The starting design is a 63-residue minibinder that lays its β-strands and a helix against a YARHG domain-containing protein from Paracoccaceae.

Target sequence: MPRLIATFLLLLTVSPALANDPYCERPWFIRNLIFDRAGYCFSSALGQSVFDNSDCTGTDVALSDRDSQAVAQIRELEAWMGCKMDTGVRRLETLPELQDLRRFAVLPVPIDEGSYGCIGYLGPDLPLYTAPGAITGPVMGTIRVGSSILFEYMPERGWDFVTAYADGWKGPPSASGWLDMRFGEPECQDYAG

Starting binder sequence: MKKDTKKMILRVGGVFYSFLLTKNPDGTIDAKLLSSDKSPLSPDFRGRFKSVTDLDRYIASLQ

This is the structural model for those sequences.
Amino acid sequence: MPRLIATFLLLLTVSPALANDPYCERPWFIRNLIFDRAGYCFSSALGQSVFDNSDCTGTDVALSDRDSQAVAQIRELEAWMGCKMDTGVRRLETLPELQDLRRFAVLPVPIDEGSYGCIGYLGPDLPLYTAPGAITGPVMGTIRVGSSILFEYMPERGWDFVTAYADGWKGPPSASGWLDMRFGEPECQDYAG
Amino acid sequence: MKKDTKKMILRVGGVFYSFLLTKNPDGTIDAKLLSSDKSPLSPDFRGRFKSVTDLDRYIASLQ
């Protein structure tokens, strides 16, 4: 078989699955994880691949007032970005990064209004928690001196969901979770944002 | 007419960028650099991109 026949066959295998826009994957994931936790039964290939449908209850799920507002805010961000998520594919390209969010009882709303970074955190270890106010629950991560701290989610009741990095802004996060901001902000060598 | 704007943080190649992004009627975005960590971009950088992802890809191409 000449290679030219194989070339024509590749043209007939029309749609290599295009990856979704990475900047659209995080808001999609958070919004749909809210629905998954409420018992939503996903019918799309993507929803069934990303979420466990084995114990779902239906498509008419009840959301708390907080979660309803979060979903509305996330939909507004998706619309602003022009997100057109293809739910016929079976993966999120950024899922390895996004999976960490499953650890938290309260999911943060992505936004960068007022976003900033702490460079070279100076204080004692900062515990991170699963939800705003959850100081009697498990410590989900610890921010250590010298860390960079990224603030890019909406604050809630004086708490911020943060991502920390041990060595500048490089590599995977060293910690993430809800940081108590009610009694002051972290002291840092420098700030960015 | 005012354009819909957002401040957005991009982390590209380990470098922190703060942009003012303005959505145009045709769906493109105008990007103005506000601040960055150790940026290869000039401090007065401006550009027009089809999406936030295209802005990210442009920055990545400079690194």

On the binder's first strand, Lys6 rests against target Leu77 and Trp80, Ile9 against Ser115 and Leu150, and Arg11 against Tyr165 and Trp169. Binder Phe16, on the second strand, meets a patch that includes target Trp169 and Ala192. Binder Leu21, Lys23 and Ile29 gather around target Trp80, while the binder's helix engages target Asp21 and Tyr23. All structures and effects on binding described here are computed predictions, not laboratory measurements.

Trial 1 puts aspartate in place of Thr5 and isoleucine in place of Lys7, and the modelled interface improves. Binder Lys7 only grazes target Asp112 and Glu113, whereas the isoleucine packs against Glu113, as binder Met1 now does. Asp5 makes no lasting target contact. Isoleucine's preference for strands may help, but the two effects cannot be separated. Both substitutions enter the running best.

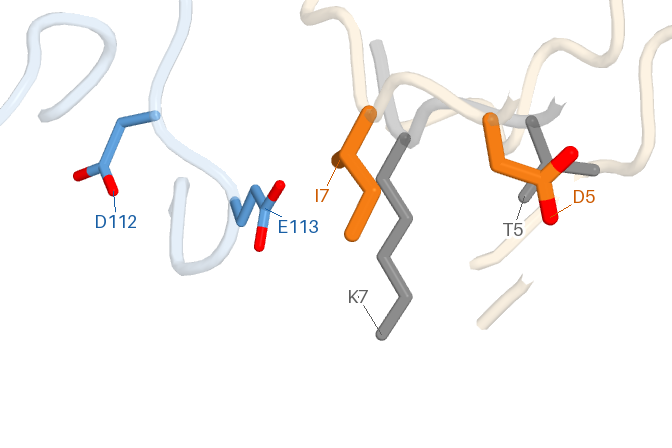
Isoleucine in place of Lys7 and aspartate in place of Thr5 near target Asp112 and Glu113, with old side chains gray, new ones orange and target residues blue. In every panel, a dashed line is a polar contact in that particular model; the discussion ignores those that don't recur across predictions.

In trial 2, serine in place of Asp4 with lysine in place of Arg11 is predicted to be neutral. Ser4 keeps the backbone hydrogen bond to target Trp80. Lys11 still packs against and hydrogen-bonds to target Tyr165 but loses arginine's bond to the Trp169 backbone, suggesting that this bond is dispensable. Neither substitution is kept.

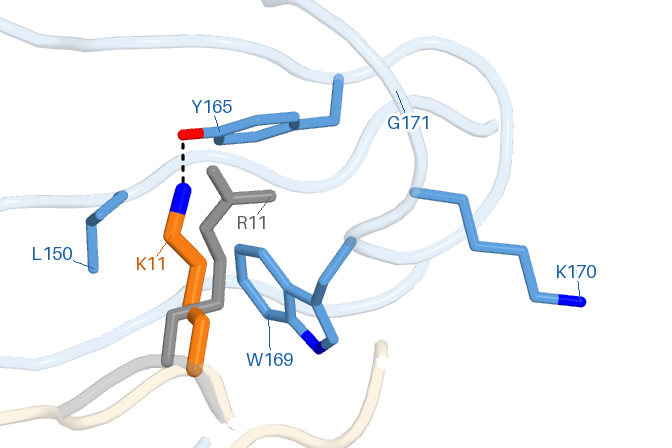
Lysine in place of Arg11, with target Tyr165 and Trp169.

Trial 3, with tryptophan in place of Lys6, ranks far worse. The indole reaches beyond target Trp80 to Leu77, Ile111 and Asp112, but binder Asp4 loses its bond to Trp80, and Met1 and Ile7 come off target Glu113. The bulky ring probably displaces the start of the strand, and Lys6 stays.

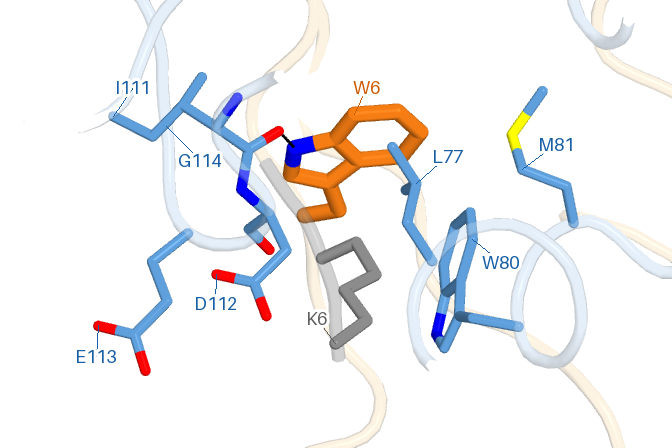
Tryptophan in place of Lys6, among target Leu77, Trp80, Ile111 and Asp112.

Tyrosine in place of Phe16, in trial 4, is expected to enhance affinity. The ring keeps target Trp169 and Ala192 and trades Gly117 and Leu150 for Ile119. Binder Ile9 gains target Ala192, although Ile7 loses Glu113 and Asp37 loses its bond to Trp169. No hydrogen bond appears for the hydroxyl, so the gain may reflect a better-seated ring. Tyr16 joins the running best.

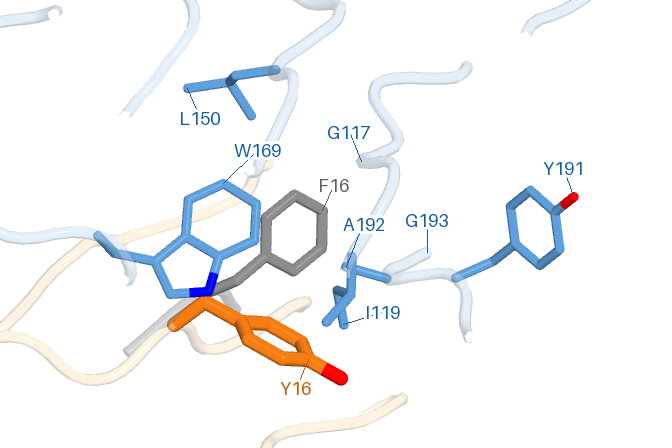
Tyrosine in place of Phe16, with target Ile119, Leu150, Trp169 and Ala192.

Trial 5 combines leucine in place of Met1 with tyrosine in place of Leu10, and the modelled interface deteriorates sharply. Leu1 picks up target Glu113, and Tyr10 packs on target Tyr23 as leucine did. However, binder Asp56 loses its hydrogen bond to Tyr23, and binder Tyr16 shifts off target Ile119. Crowding by the larger ring at position 10 is a plausible but unproven cause. Both substitutions are dropped.

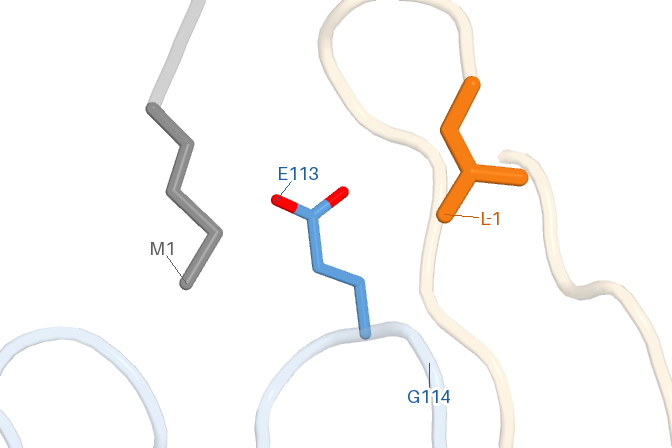
Leucine in place of Met1 near target Glu113 and Gly114, with the old binder laid onto the new pose.

With leucine in place of Ile9 and tyrosine in place of Ser51, trial 6 underperforms in silico. Leu9 retains target Ser115, Tyr116 and Leu150 but loses Ala192, while Tyr51 only skims target Asp21, Met81 and Gly82. A β-branched side chain may suit the strand better, though either substitution could be responsible. The running best is unchanged.

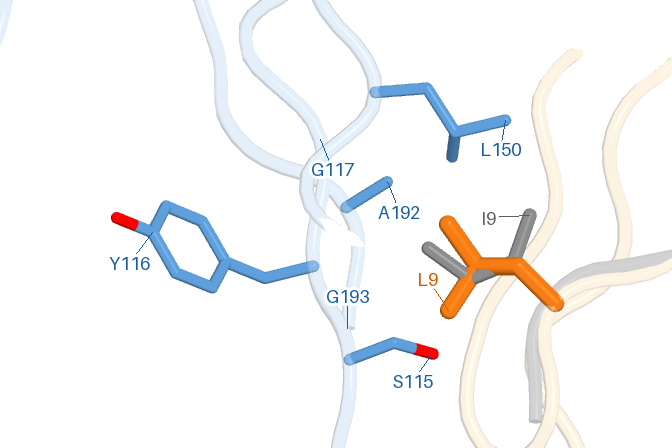
Leucine in place of Ile9, with target Ser115, Tyr116, Leu150 and Ala192.

Trial 7 places asparagine in place of Asp4 and ranks about the same. This loop residue bonds to target Trp80 through its own backbone, which would explain why removing the charge matters little. Asp4 remains.

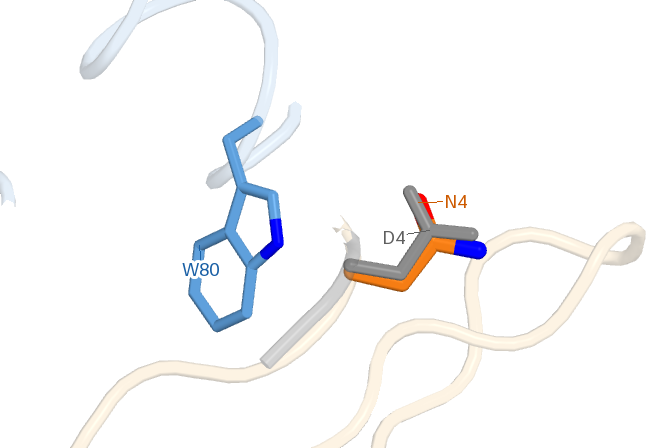
Asparagine in place of Asp4, beside target Trp80.

Proline in place of Arg11 is predicted to be deleterious in trial 8. Arginine packs against target Tyr165 and Trp169 and hydrogen-bonds to both, whereas proline hardly reaches either and is poorly suited to a strand. A new contact between binder Ile7 and target Gly193 evidently does not compensate, so Arg11 is retained.

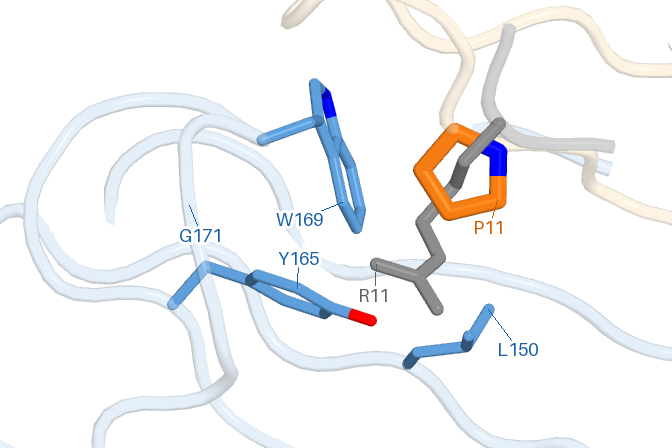
Proline in place of Arg11, with target Tyr165 and Trp169.

In trial 9, arginine in place of Lys23 leaves the ranking essentially unchanged. Both long, basic side chains lie against target Trp80 and hydrogen-bond to its backbone, so they appear interchangeable. The running best keeps lysine.

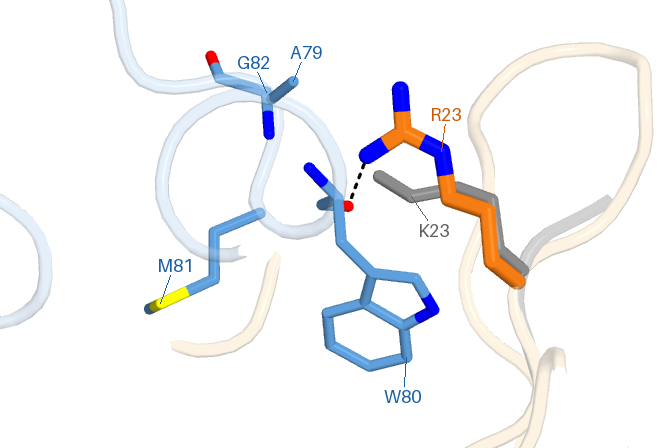
Arginine in place of Lys23, with target Trp80 and Met81.

Trial 10, with methionine in place of Ser18, is expected to reduce affinity greatly. Serine just brushes target Gly193, while methionine packs against both Ala192 and Gly193. Meanwhile binder Ile9 loses Ala192, and Arg11 loses its packing on target Tyr165 and its bond to the Trp169 backbone. The longer side chain seems to wedge its neighbours away from the target, and it is discarded.

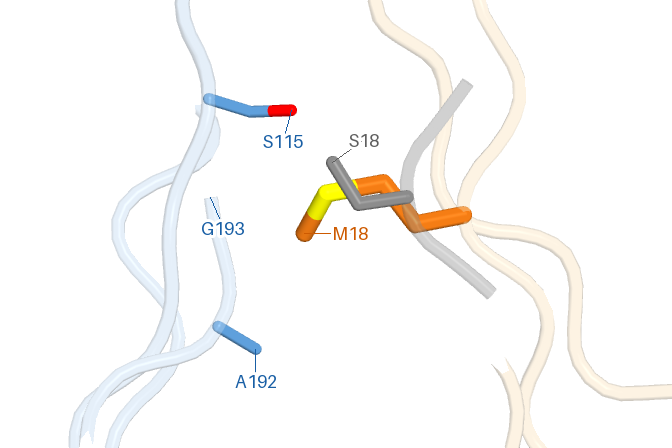
Methionine in place of Ser18, beside target Ala192 and Gly193.

Trial 11 introduces histidine in place of Val15 and leucine in place of Val52, and it outperforms the running best in silico. His15 lightly touches target Trp169, where valine had no stable contact. Leu52 packs on target Tyr23 as valine did, and leucine generally suits a helix better. Binder Asp37 regains its bond to Trp169 and Ile7 gains target Gly193, while Ile9 loses Ala192. Neither substitution can be credited alone, and both are carried forward.

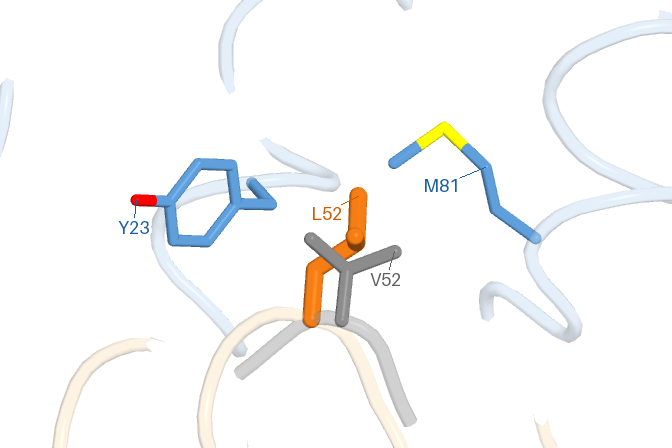
Leucine in place of Val52, with target Tyr23 and Met81.

Serine in place of Thr53, in trial 12, has no appreciable predicted effect. Either residue on the binder's helix hydrogen-bonds to target Asp21, suggesting that threonine's methyl group adds little. Thr53 stays.

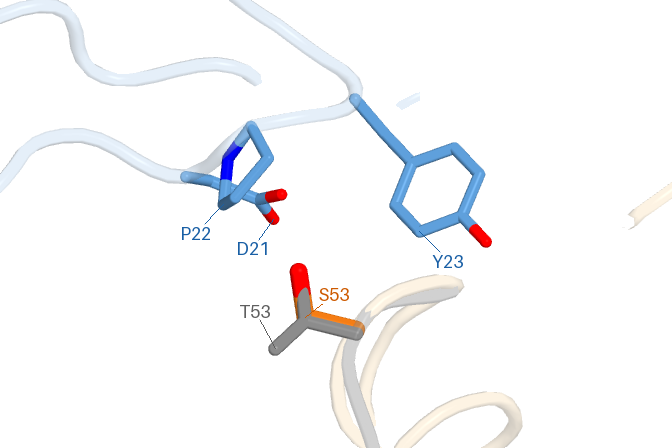
Serine in place of Thr53, with target Asp21, Pro22 and Tyr23.

Trial 13 tests asparagine in place of Lys6 and ranks worse. Lysine spans target Leu77 and Trp80 and bonds to the Asp112 backbone. The shorter asparagine packs on Trp80 and Asp112 but loses Leu77 and that bond, and binder Ile7 loses its backbone pairing with target Glu113 and its contact with Gly193. Since tryptophan also disturbed Ile7, lysine's slender reach probably helps seat the strand, and it is retained.

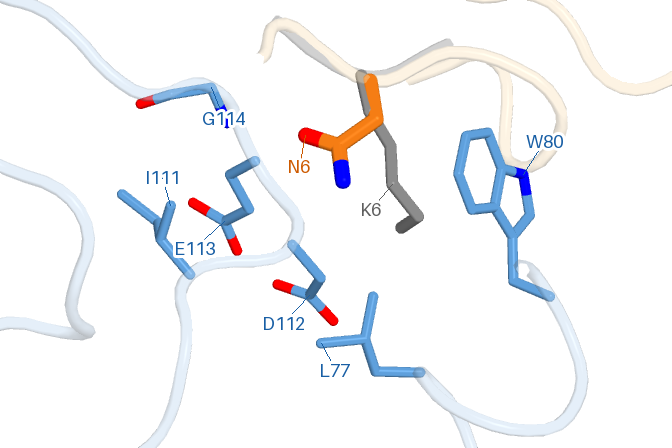
Asparagine in place of Lys6, with target Leu77, Trp80, Asp112 and Glu113.

In trial 14, phenylalanine in place of Tyr16 with tyrosine in place of Lys23 is predicted to be strongly deleterious. Phe16 keeps the same partners as tyrosine. The binder's new Tyr23 packs on target Trp80 and Met81 but lacks lysine's bond to the Trp80 backbone. Binder Leu21 also leaves Trp80, and the bonds from Ile7 to target Glu113 and from Asp37 to target Trp169 disappear. Trial 4 suggests that phenylalanine carries some of the cost, and the ring at position 23 may add to it. Neither is adopted.

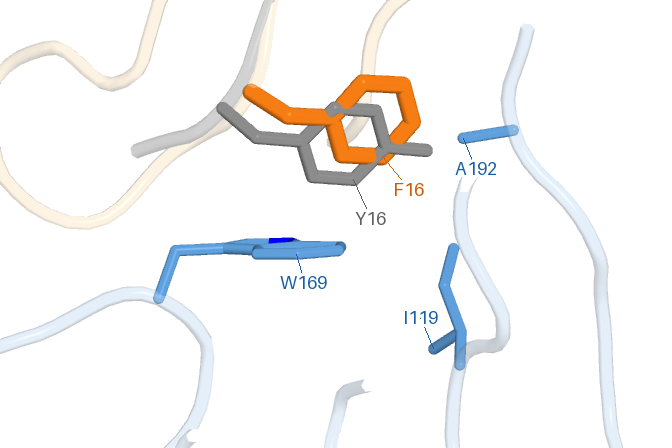
Phenylalanine in place of Tyr16, with target Ile119, Trp169 and Ala192.

Trial 15 uses leucine in place of Met1 alone and comes out level in silico. Leucine packs on target Glu113, where methionine has no persistent contact, yet this brings no evident gain and Met1 stays. Although the background differs, the result points to Tyr10 as the likelier cause of the decline in trial 5.

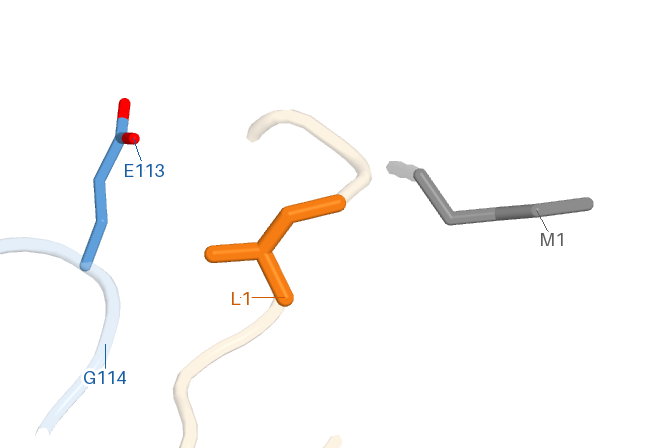
Leucine in place of Met1, near target Glu113 and Gly114.

The best design overall is the one from trial 11, which carries Asp5, Ile7, His15, Tyr16 and Leu52. It ranks far better than the start, and its interface is predicted with confidence.

Final binder sequence: MKKDDKIMILRVGGHYYSFLLTKNPDGTIDAKLLSSDKSPLSPDFRGRFKSLTDLDRYIASLQ

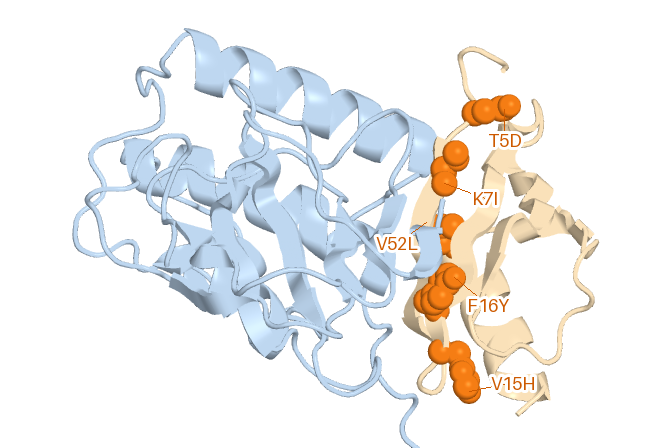
The final complex, with the target pale blue, the binder pale orange and side chains that differ from the start as orange spheres.

The predictions favor a binder whose first strand lies close along the target, with Ile7 pairing with the backbone of target Glu113 and Ser115, and Ile9 packing on Ser115, Tyr116 and Leu150. Around target Trp80, they favor a long, slender lysine at binder position 6, lysine or arginine at 23, and the aliphatic Leu21 and Ile29. Target Tyr165 and Trp169 suit a long hydrogen-bond donor at position 11, and tyrosine is preferred to phenylalanine at 16, against target Ile119, Trp169 and Ala192. Target Tyr23 is served by binder leucines at 10 and 52 and a hydrogen bond from Asp56, and target Asp21 by a small hydroxyl side chain at 53. Binder positions 1 and 4 tolerate the modest changes tried.

The predictions disfavor tryptophan or asparagine at binder position 6, proline at 11 and methionine at 18. Tyrosine at 10 or 23 and the combination of Leu9 with Tyr51 are also suspect, on evidence from paired substitutions only. On this target, a larger side chain that gains contacts of its own tends to rank worse when it unseats its neighbours.